Biochemist: Which surface of the target does this antibody Fv cover?

Structural biologist: The target is a DUF4878 domain-containing protein from Acinetobacter. The Fv lies across its strands, including the one leading to the C-terminus, and over a neighbouring helical patch. The structures and binding outcomes are all computed, and none is measured.

Biochemist: Here is the target sequence: MKTKLMLLAGLGLLAGCSNTDQVPNPSPAQEKVAEIAYNDLRDGKYEEFLSYLDPKLQQYFQENQKTMKKFSHSIPEGEYKSKTLMVKTFVEETGKPSEYKVSYEIAYPKNLVQYDVSFDKPNGSTKIQNFYIRVYGE

And the starting Fv: VH: QITLKESGPTLVKPTQTLTLTCTFSGFSLDDVNIEISWIRQPPGKALEWLASIGEIDYKDNNPSLKSRLTVTKDTSKNQVVLTMTNMDPVDTATYYCARVIYGPKIPQKMDIWGQGTLVTVSS VL: DIQMTQSPSSLSTSVGDRVTITCRASQDVKFLLAWYQQKPGKAPKLLIYAADRLQSGVASRFSGSGSGTDFTFTISSLQPEDVATYFCQQMRGLPWTFGQGTKLEIK

The two are predicted to dock like this:
């Protein structure tokens, strides 16, 4: 069983931002893409990693390959101990692109990793629109 | 040698948009291990984290304020900009920027803060 | 959101006394907890990070302990310059949240 703190945003739909029950989990396809993209980056499979990204984000990393490699090299080697979905948010505003963001905590023996990935909406596209990794020591 | 300083208007009318600039020196945001956060503190009340920005223009916003907040950066000028729309008297606070550092061997911390700038929202 | 609750809300004691302040998180934050000192009109100053690590340049009379949900901040021998408000902060889950503060005074 997973316990997550989630905030729901959106005009006129949500009276109280509180629990995770109202924001769906990523679809099986979105979850698979998030997993593959993380593993590809960890393993230095940059061309495959880029193929899972929305075109705008793909172009950004193509123009900033040093940054992509810094993320790749920060990910600990070996198998992680656990992966927990910590945050789900979905933001819709009239006249603006929607954003469905999921944040995973990936635990290693001496590190925690915060892995954030965004899609257009729950059960929507499998192209990653935004991506971030923080790796902390202990 | 490491410094951060907030600048911008000190008085804003309700419904206006607040724009604050954090100017920093002694480090660069070209590192995936460094971020800038914005934090505010209403008079006599607890600190509230607002947003962070790091490498690749990645942003995190406090979900309770997400639709009102925009954070951007200009690494060539060593600046981060916070924009907050639809200001209200309850948004009166001292606004701080702070450096966040972390890494594979470094526990996460907010080690250096700016002096803060008081923003009053009144008609 | 992870709520941080400090105890006590205020404290008055004498120079040389041991001061203990506690912080409780509404859910597990592991070791990702910091303590700050804030004097009136000033920015917070980081004292302790990762629950028990002393920030560079901070006096050794300050210490922290705990993990998970229950954390303790200690001043081993209170000095006059320690009059301030002290805050805890968790950095495991966004939004990063702060305790409401403990105001420390000298009798």
């Amino acid at each position: 069983m997973k316990t997550k703190l989630m905030l729901l945003a959106g005009l006129g739909l949500l009276a109280g931002c509180s629990n995770t029950d109202q924001v769906p989990n990523p679809s099986p396809a979105q979850e698979k893409v998030a997993e593959i993209a993380y593993n590809d980056l960890r393993d230095g499979k940059y061309e495959e990693f880029l193929s899972y990204l929305d075109p705008k984000l793909q172009q950004y990393f193509q123009e900033n390959q040093k940054t992509m490699k810094k993320f790749s090299h920060s990910i600990p080697e070996g198998e992680y101990k656990s992966k927990t979905l910590m945050v789900k948010t979905f933001v819709e505003e009239t006249g603006k692109p929607s954003e469905y963001k999921v944040s995973y905590e990936i635990a290693y023996p001496k590190n925690l990793v915060q892995y954030d990935v965004s899609f257009d909406k729950p059960n929507g596209s499998t192209k990653i629109q935004n991506f971030y990794i923080r790796v902390y020591g202990e | 040698q490491i410094t951060l300083k907030e600048s911008g208007p000190t008085l804003v009318k309700p419904t206006q948009t607040l724009t604050l600039t954090c100017t920093f020196s002694g480090f660069s945001l070209d590192d995936v291990n460094i971020e800038i956060s914005w934090i505010r503190q209403p008079p006599g009340k607890a600190l509230e984290w607002l947003a962070s920005i790091g490498e690749i223009d990645y942003k995190d916003n406090n979900p309770s304020l997400k639709s009102r907040l925009t954070v951007t950066k200009d690494t060539s000028k060593n600046q981060v900009v916070l924009t907050m729309t639809n200001m209200d008297p309850v948004d009166t606070a001292t606004y701080y920027c702070a450096r966040v550092i972390y890494g594979p061997k470094i526990p996460q911390k907010m080690d250096i803060w700016g002096q803060g700038t008081l923003v009053t929202v009144s008609s | 959101d992870i709520q941080m609750t400090q105890s006590p809300s205020s404290l008055s004691t004498s120079v040389g006394d041991r001061v203990t302040i506690t912080c409780r998180a509404s859910q597990d934050v592991k070791f990702l907890l910091a303590w700050y000192q804030q004097k009136p009109g000033k920015a917070p100053k980081l004292l302790i990070y990762a629950a028990d690590r002393l920030q560079s340049g901070v006096a050794s009379r300050f210490s922290g302990s705990g993990s998970g949900t229950d954390f303790t901040f200690t001043i081993s021998s209170l000095q006059p310059e320690d009059v301030a408000t002290y805050f805890c902060q968790q950095m495991r889950g966004l939004p990063w949240t702060f305790g409401q503060g403990t105001k420390l005074e000298i009798k």

Numbering runs sequentially along each chain, without an antibody scheme. In the first round, is VH G103I expected to keep, gain or lose binding?

Structural biologist: It is likely to lose a great deal, so glycine stays. VH Gly103, in CDR-H3, makes a backbone-to-backbone hydrogen bond with target Gly137, whereas isoleucine finds no lasting contact. VH Pro104 also loses its backbone bond to target Asn111, and VH Tyr102 switches its hydrogen bond from target Tyr132 to Arg134. A branched side chain probably distorts the loop.

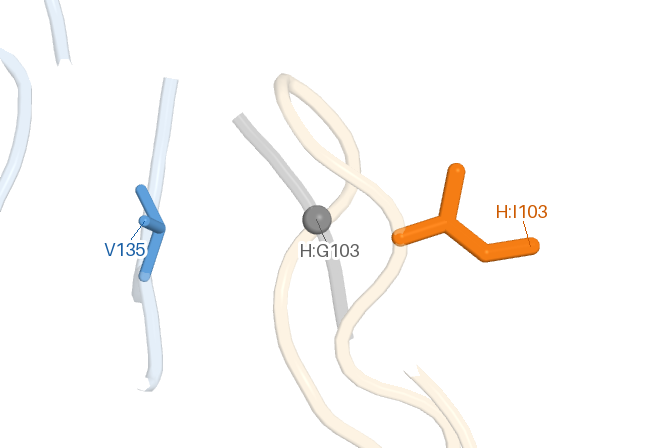
VH G103I beside target Val135, with the old side chain gray, the new one orange and the target residue blue. In every panel, a dashed line is a polar contact in that particular model; only those that persist from model to model count as bonds in the text.

Biochemist: Before I put VL G93L on the order sheet, does it hurt binding?

Structural biologist: No, it is predicted to help. VL Gly93, in CDR-L3, has no stable partner, while leucine rests against target Met86, a good hydrophobic match. VH Ile106 also gains a backbone bond with target Gly137. This becomes the best design so far.

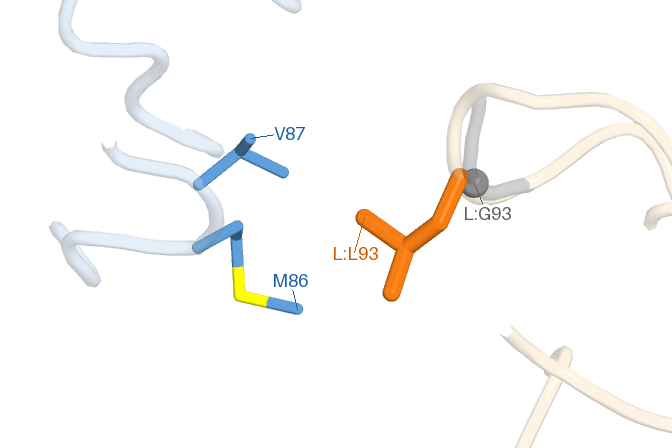
VL G93L with target Met86 and Val87.

Biochemist: With VH P107H added, would the binder hold on more firmly?

Structural biologist: No, less firmly in the model, so proline remains. VH Pro107, in CDR-H3, only grazes target Gly137 and Glu138. Histidine hydrogen-bonds to the backbone of the first and leans on the second. Those added contacts don't explain the loss; perhaps proline's rigidity matters more.

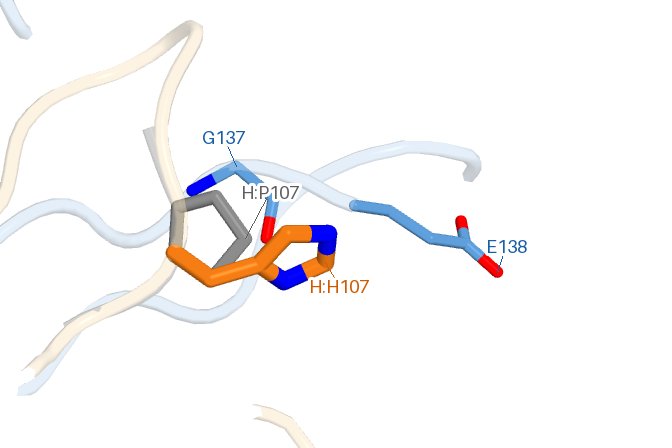
VH P107H with target Gly137 and Glu138.

Biochemist: Could VH G103T weaken the interaction?

Structural biologist: Yes, it is expected to, and the swap is dropped. In the best design so far, VH Gly103 pairs its backbone with both target Val135 and Gly137. Threonine keeps only the latter bond. VH Pro104 takes over from VH Ile106 in bonding to target Gly137, and leaves target Ser74. As with isoleucine, I infer that this close backbone pairing leaves little room for a side chain.

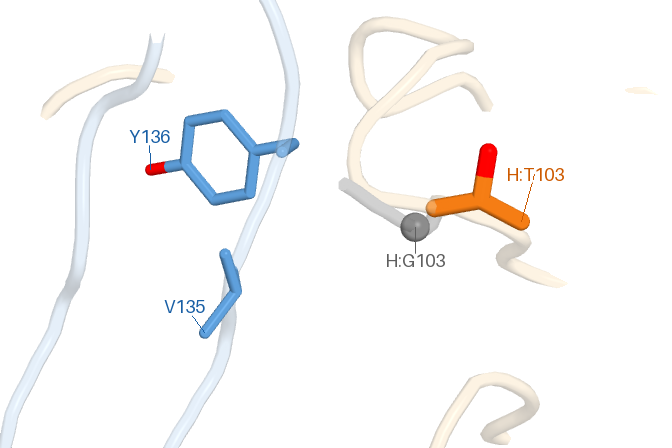
VH G103T with target Val135 and Tyr136.

Biochemist: In the model, does VL L93D tighten or loosen the complex?

Structural biologist: It loosens the modelled complex, so leucine stays. Aspartate gives up the contact with target Met86 and puts a negative charge near target Glu105. Lost packing and repulsion may both contribute.

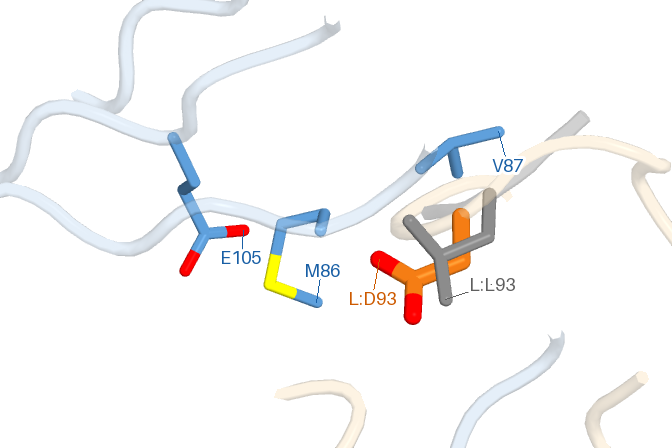
VL L93D with target Met86, Val87 and Glu105.

Biochemist: Should VL R92N bind worse than the best design so far?

Structural biologist: Yes, it is predicted to bind far worse, and arginine is kept. VL Arg92, in CDR-L3, forms a salt bridge with target Glu105. Neutral asparagine cannot supply that charge pairing, but the variant can't be placed reliably on the target, so its contacts are unknown.

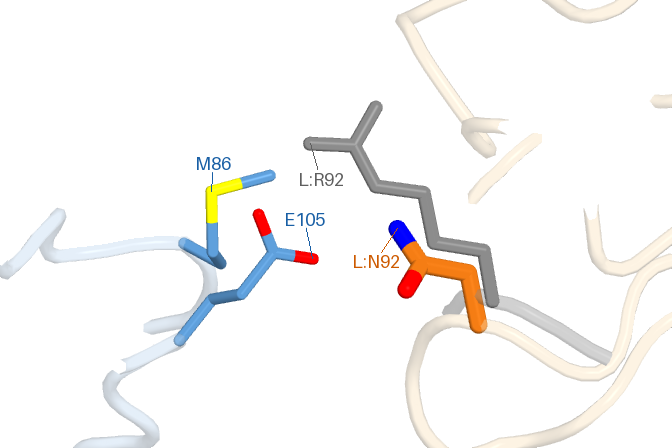
VL R92N with target Met86 and Glu105.

Biochemist: Is VL R92T expected to keep, gain or lose binding?

Structural biologist: It is likely to lose heavily, so arginine stays. Threonine makes a backbone hydrogen bond to target Gln114 in place of the salt bridge. Among other shifts, VL Lys30 pairs with target Glu105 and VL Leu93 reaches target Val87, while VH Pro104 leaves target Ser74. Both swaps at this position suggest that arginine's reach and charge are hard to replace.

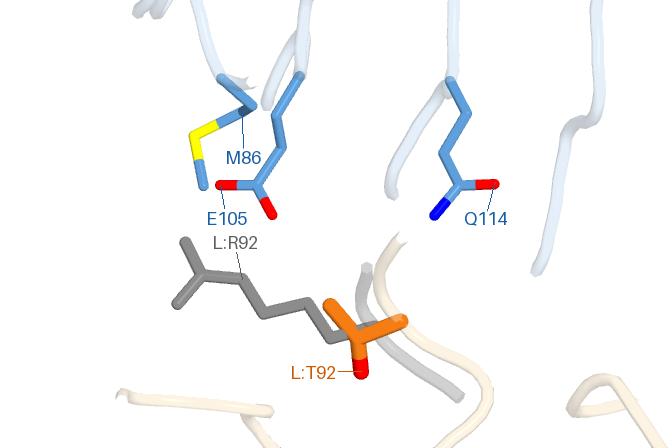
VL R92T with target Met86, Glu105 and Gln114.

Biochemist: Before I order VL L93H, does it hurt binding?

Structural biologist: No, the prediction is essentially neutral, and leucine is retained. Histidine lies against target Met86 as leucine does. The position seems to reward a side chain that covers this methionine, which neither glycine nor aspartate manages.

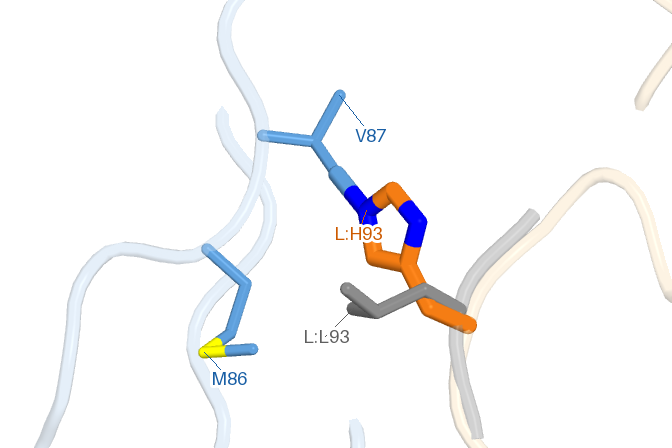
VL L93H with target Met86 and Val87.

Biochemist: Would VH Y102G make the binder hold on more firmly?

Structural biologist: Yes, more firmly in the model, and the swap is carried forward. VH Tyr102, in CDR-H3, hydrogen-bonds to target Tyr132 and sits against target Arg134 and Tyr136. Glycine merely brushes target Val135, though VL Leu32 gains contact with target Leu112. The contacts alone don't account for the gain. Less bulk or a freer backbone may let the loop settle better.

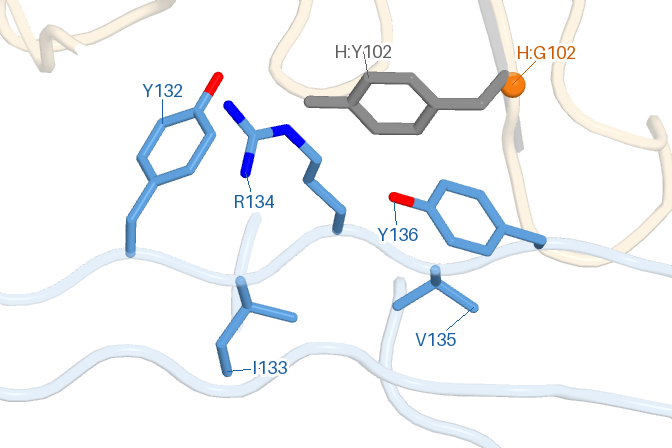
VH Y102G with target Tyr132, Arg134, Val135 and Tyr136.

Biochemist: Could VH P104K weaken the interaction?

Structural biologist: Unlikely; it is predicted to strengthen it, and it joins the best design so far. In CDR-H3, VH Pro104 touches target Ser74 and Val135, and its backbone bonds to target Asn111. Lysine keeps the serine and asparagine contacts, trades the valine for target Pro76, and hydrogen-bonds to the backbone of target His73. Its long, amine-tipped side chain plausibly suits that helix end. VL Phe31 also gains packing with target Leu112 and Gly137, and VL Leu32 with target Tyr136.

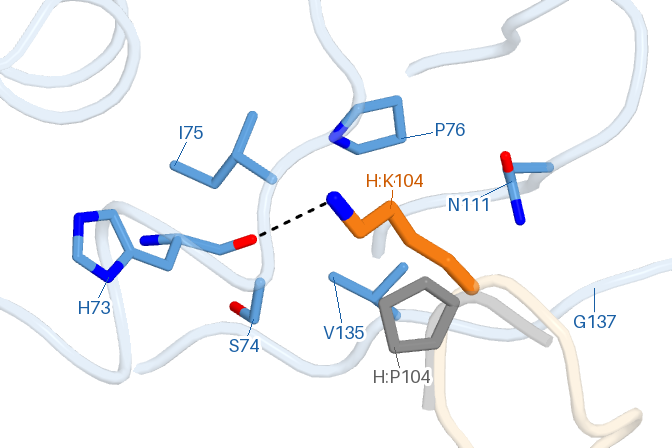
VH P104K with target His73, Ser74, Pro76, Asn111 and Val135.

Biochemist: Does VH P107I tighten or loosen the modelled complex?

Structural biologist: The computed complex loosens, so proline stays. VH Pro107 now rests on target Gly137, whereas isoleucine meets target Glu138. VL Leu93 picks up target Val87, but the contacts that VL Phe31 and VL Leu32 just gained disappear. As with histidine, I suspect the loop misses proline's constraint.

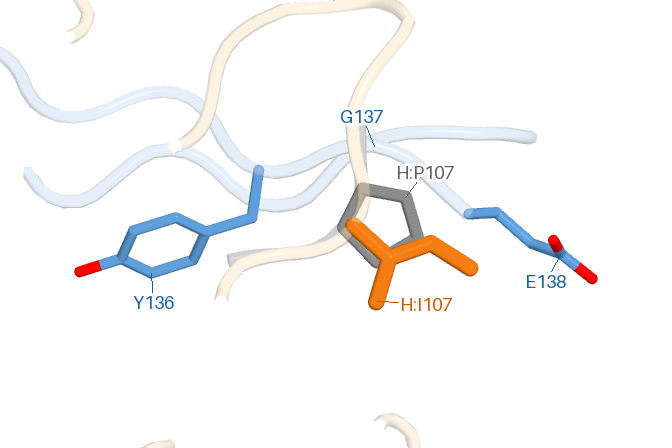
VH P107I with target Tyr136, Gly137 and Glu138.

Biochemist: Should VH K104L bind worse than the best design so far?

Structural biologist: Yes, it is expected to bind worse, and lysine is kept. Leucine preserves the contacts with target Ser74, Pro76 and Asn111 and adds target Val135, but its side chain cannot hydrogen-bond to target His73. Elsewhere, VH Ile56 gains target Phe131, and VH Glu55 loses its backbone bond to target Tyr132. Proline also lacks the bond to target His73, so that may be lysine's advantage over both.

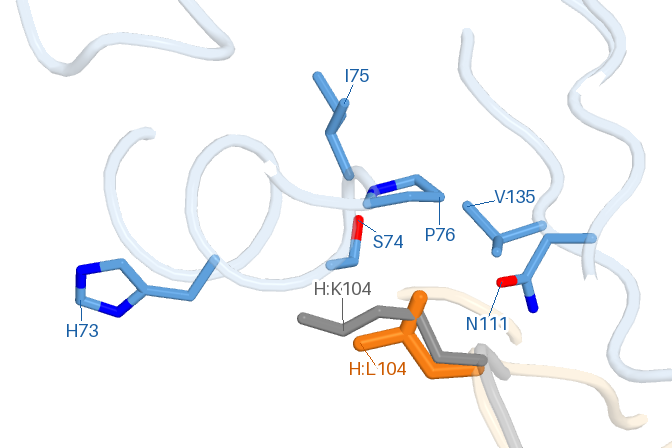
VH K104L with target His73, Ser74, Pro76, Asn111 and Val135.

Biochemist: In this round, is VH G54D expected to keep, gain or lose binding?

Structural biologist: A large loss is predicted, so glycine remains. VH Gly54, in CDR-H2, scarcely meets target Tyr132. Aspartate presses against that tyrosine and hydrogen-bonds to it, but the Fv shifts. VH Glu35 loses its hold on the same tyrosine, and VH Val32 comes off target Phe71. New contacts from VH Glu55 to target Lys70 and VH Ile56 to target Thr67 apparently don't compensate. The site probably lacks room for aspartate.

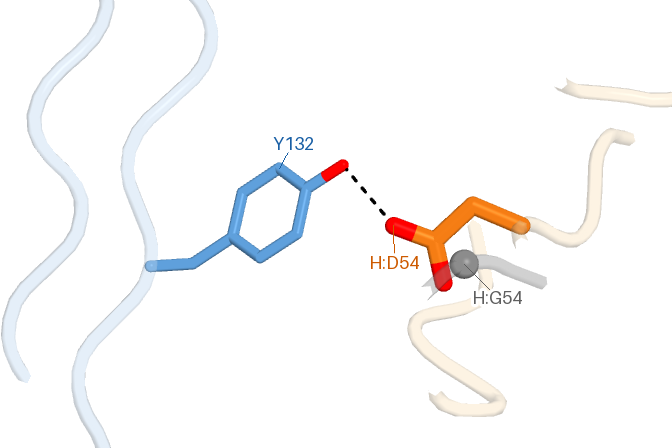
VH G54D with target Tyr132.

Biochemist: Before VH I106H goes on the order sheet, does it hurt binding?

Structural biologist: No, it is essentially neutral in the model, and isoleucine stays. Both residues at this CDR-H3 position bond backbone to backbone with target Gly137, which may be why the side chain matters little. Some contacts of VH Glu55 and VH Ile56 change, with no evident net effect.

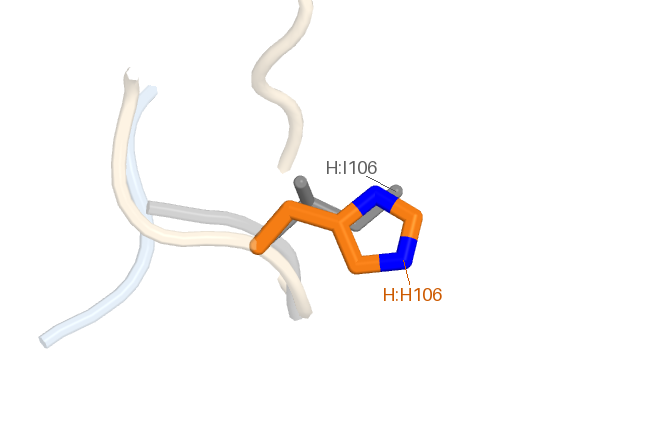
VH I106H, with no target residue near enough to be drawn.

Biochemist: With VH D31E, would the binder hold on more firmly?

Structural biologist: No, it is predicted to hold about as firmly, so aspartate is retained. VH Asp31, in CDR-H1, has a salt bridge with target Lys70, while the longer glutamate makes no persistent contact. That bridge seems to contribute little.

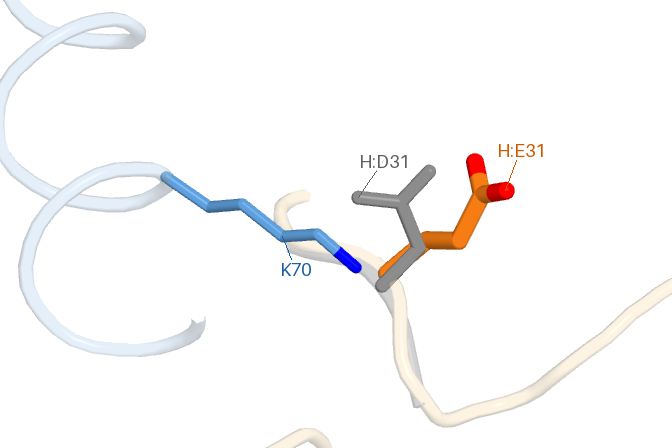
VH D31E with target Lys70.

Biochemist: Could VH E55A weaken the interaction?

Structural biologist: Unlikely; it is expected to strengthen it, and the swap is kept. VH Glu55, in CDR-H2, hydrogen-bonds to target Thr67 and lies against both it and target Phe71. Alanine retains only the backbone bond to target Tyr132, and VL Phe31 loses touch with target Gly137. Those losses don't explain the gain. Possibly alanine avoids the cost of partly burying a charge beside an aromatic patch.

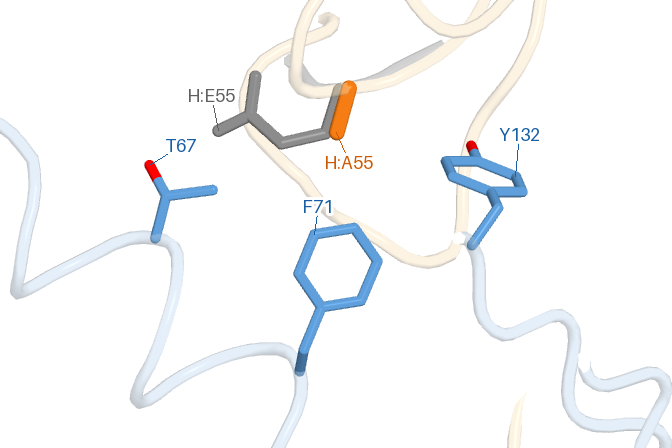
VH E55A with target Thr67, Phe71 and Tyr132.

Biochemist: Which design ranks best overall?

Structural biologist: The one combining VH E55A/Y102G/P104K with VL G93L. It is predicted to bind far better than the starting Fv, and its interface is modelled with confidence.

Its sequence is: VH: QITLKESGPTLVKPTQTLTLTCTFSGFSLDDVNIEISWIRQPPGKALEWLASIGAIDYKDNNPSLKSRLTVTKDTSKNQVVLTMTNMDPVDTATYYCARVIGGKKIPQKMDIWGQGTLVTVSS VL: DIQMTQSPSSLSTSVGDRVTITCRASQDVKFLLAWYQQKPGKAPKLLIYAADRLQSGVASRFSGSGSGTDFTFTISSLQPEDVATYFCQQMRLLPWTFGQGTKLEIK

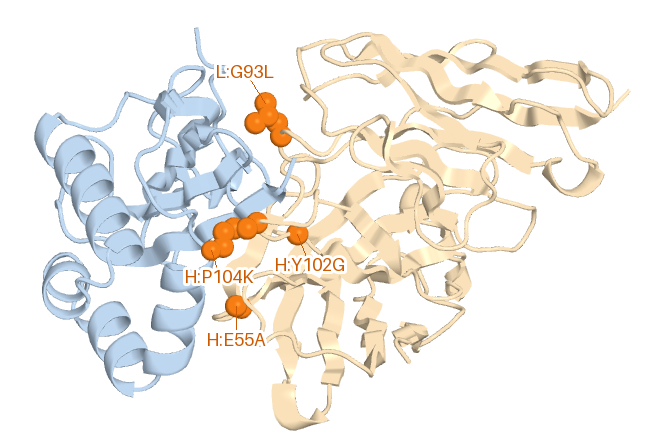
The whole final complex, with the target pale blue, the binder pale orange and the side chains that differ from the start as orange spheres.

Biochemist: So what does this target want from a binder?

Structural biologist: The predictions favor a CDR-H3 that lays its backbone along target Val135 and Gly137, through VH Gly103 and either isoleucine or histidine at VH 106. That loop does best with glycine at VH 102, proline at VH 107, and lysine at VH 104 reaching target His73. In CDR-L3, they favor VL Arg92 opposite target Glu105, and leucine or histidine at VL 93 to cover target Met86.

In CDR-H2, they favor small residues at VH 54 and 55, next to VH Ile56, which nestles among target Tyr60, Phe61, Phe71 and Tyr132. VH Tyr58 bonds to target Asp116, and VH Glu35 and VH Asp60 pair with target Arg134, though no swap tests these three or the isoleucine.

The predictions argue against branched side chains at VH 103, aspartate at VH 54 or VL 93, and replacing VL Arg92 or VH Pro107. They also warn against choosing a side chain just because it touches more of the target: at VH 55 and 102, the smaller residue touches less and ranks higher.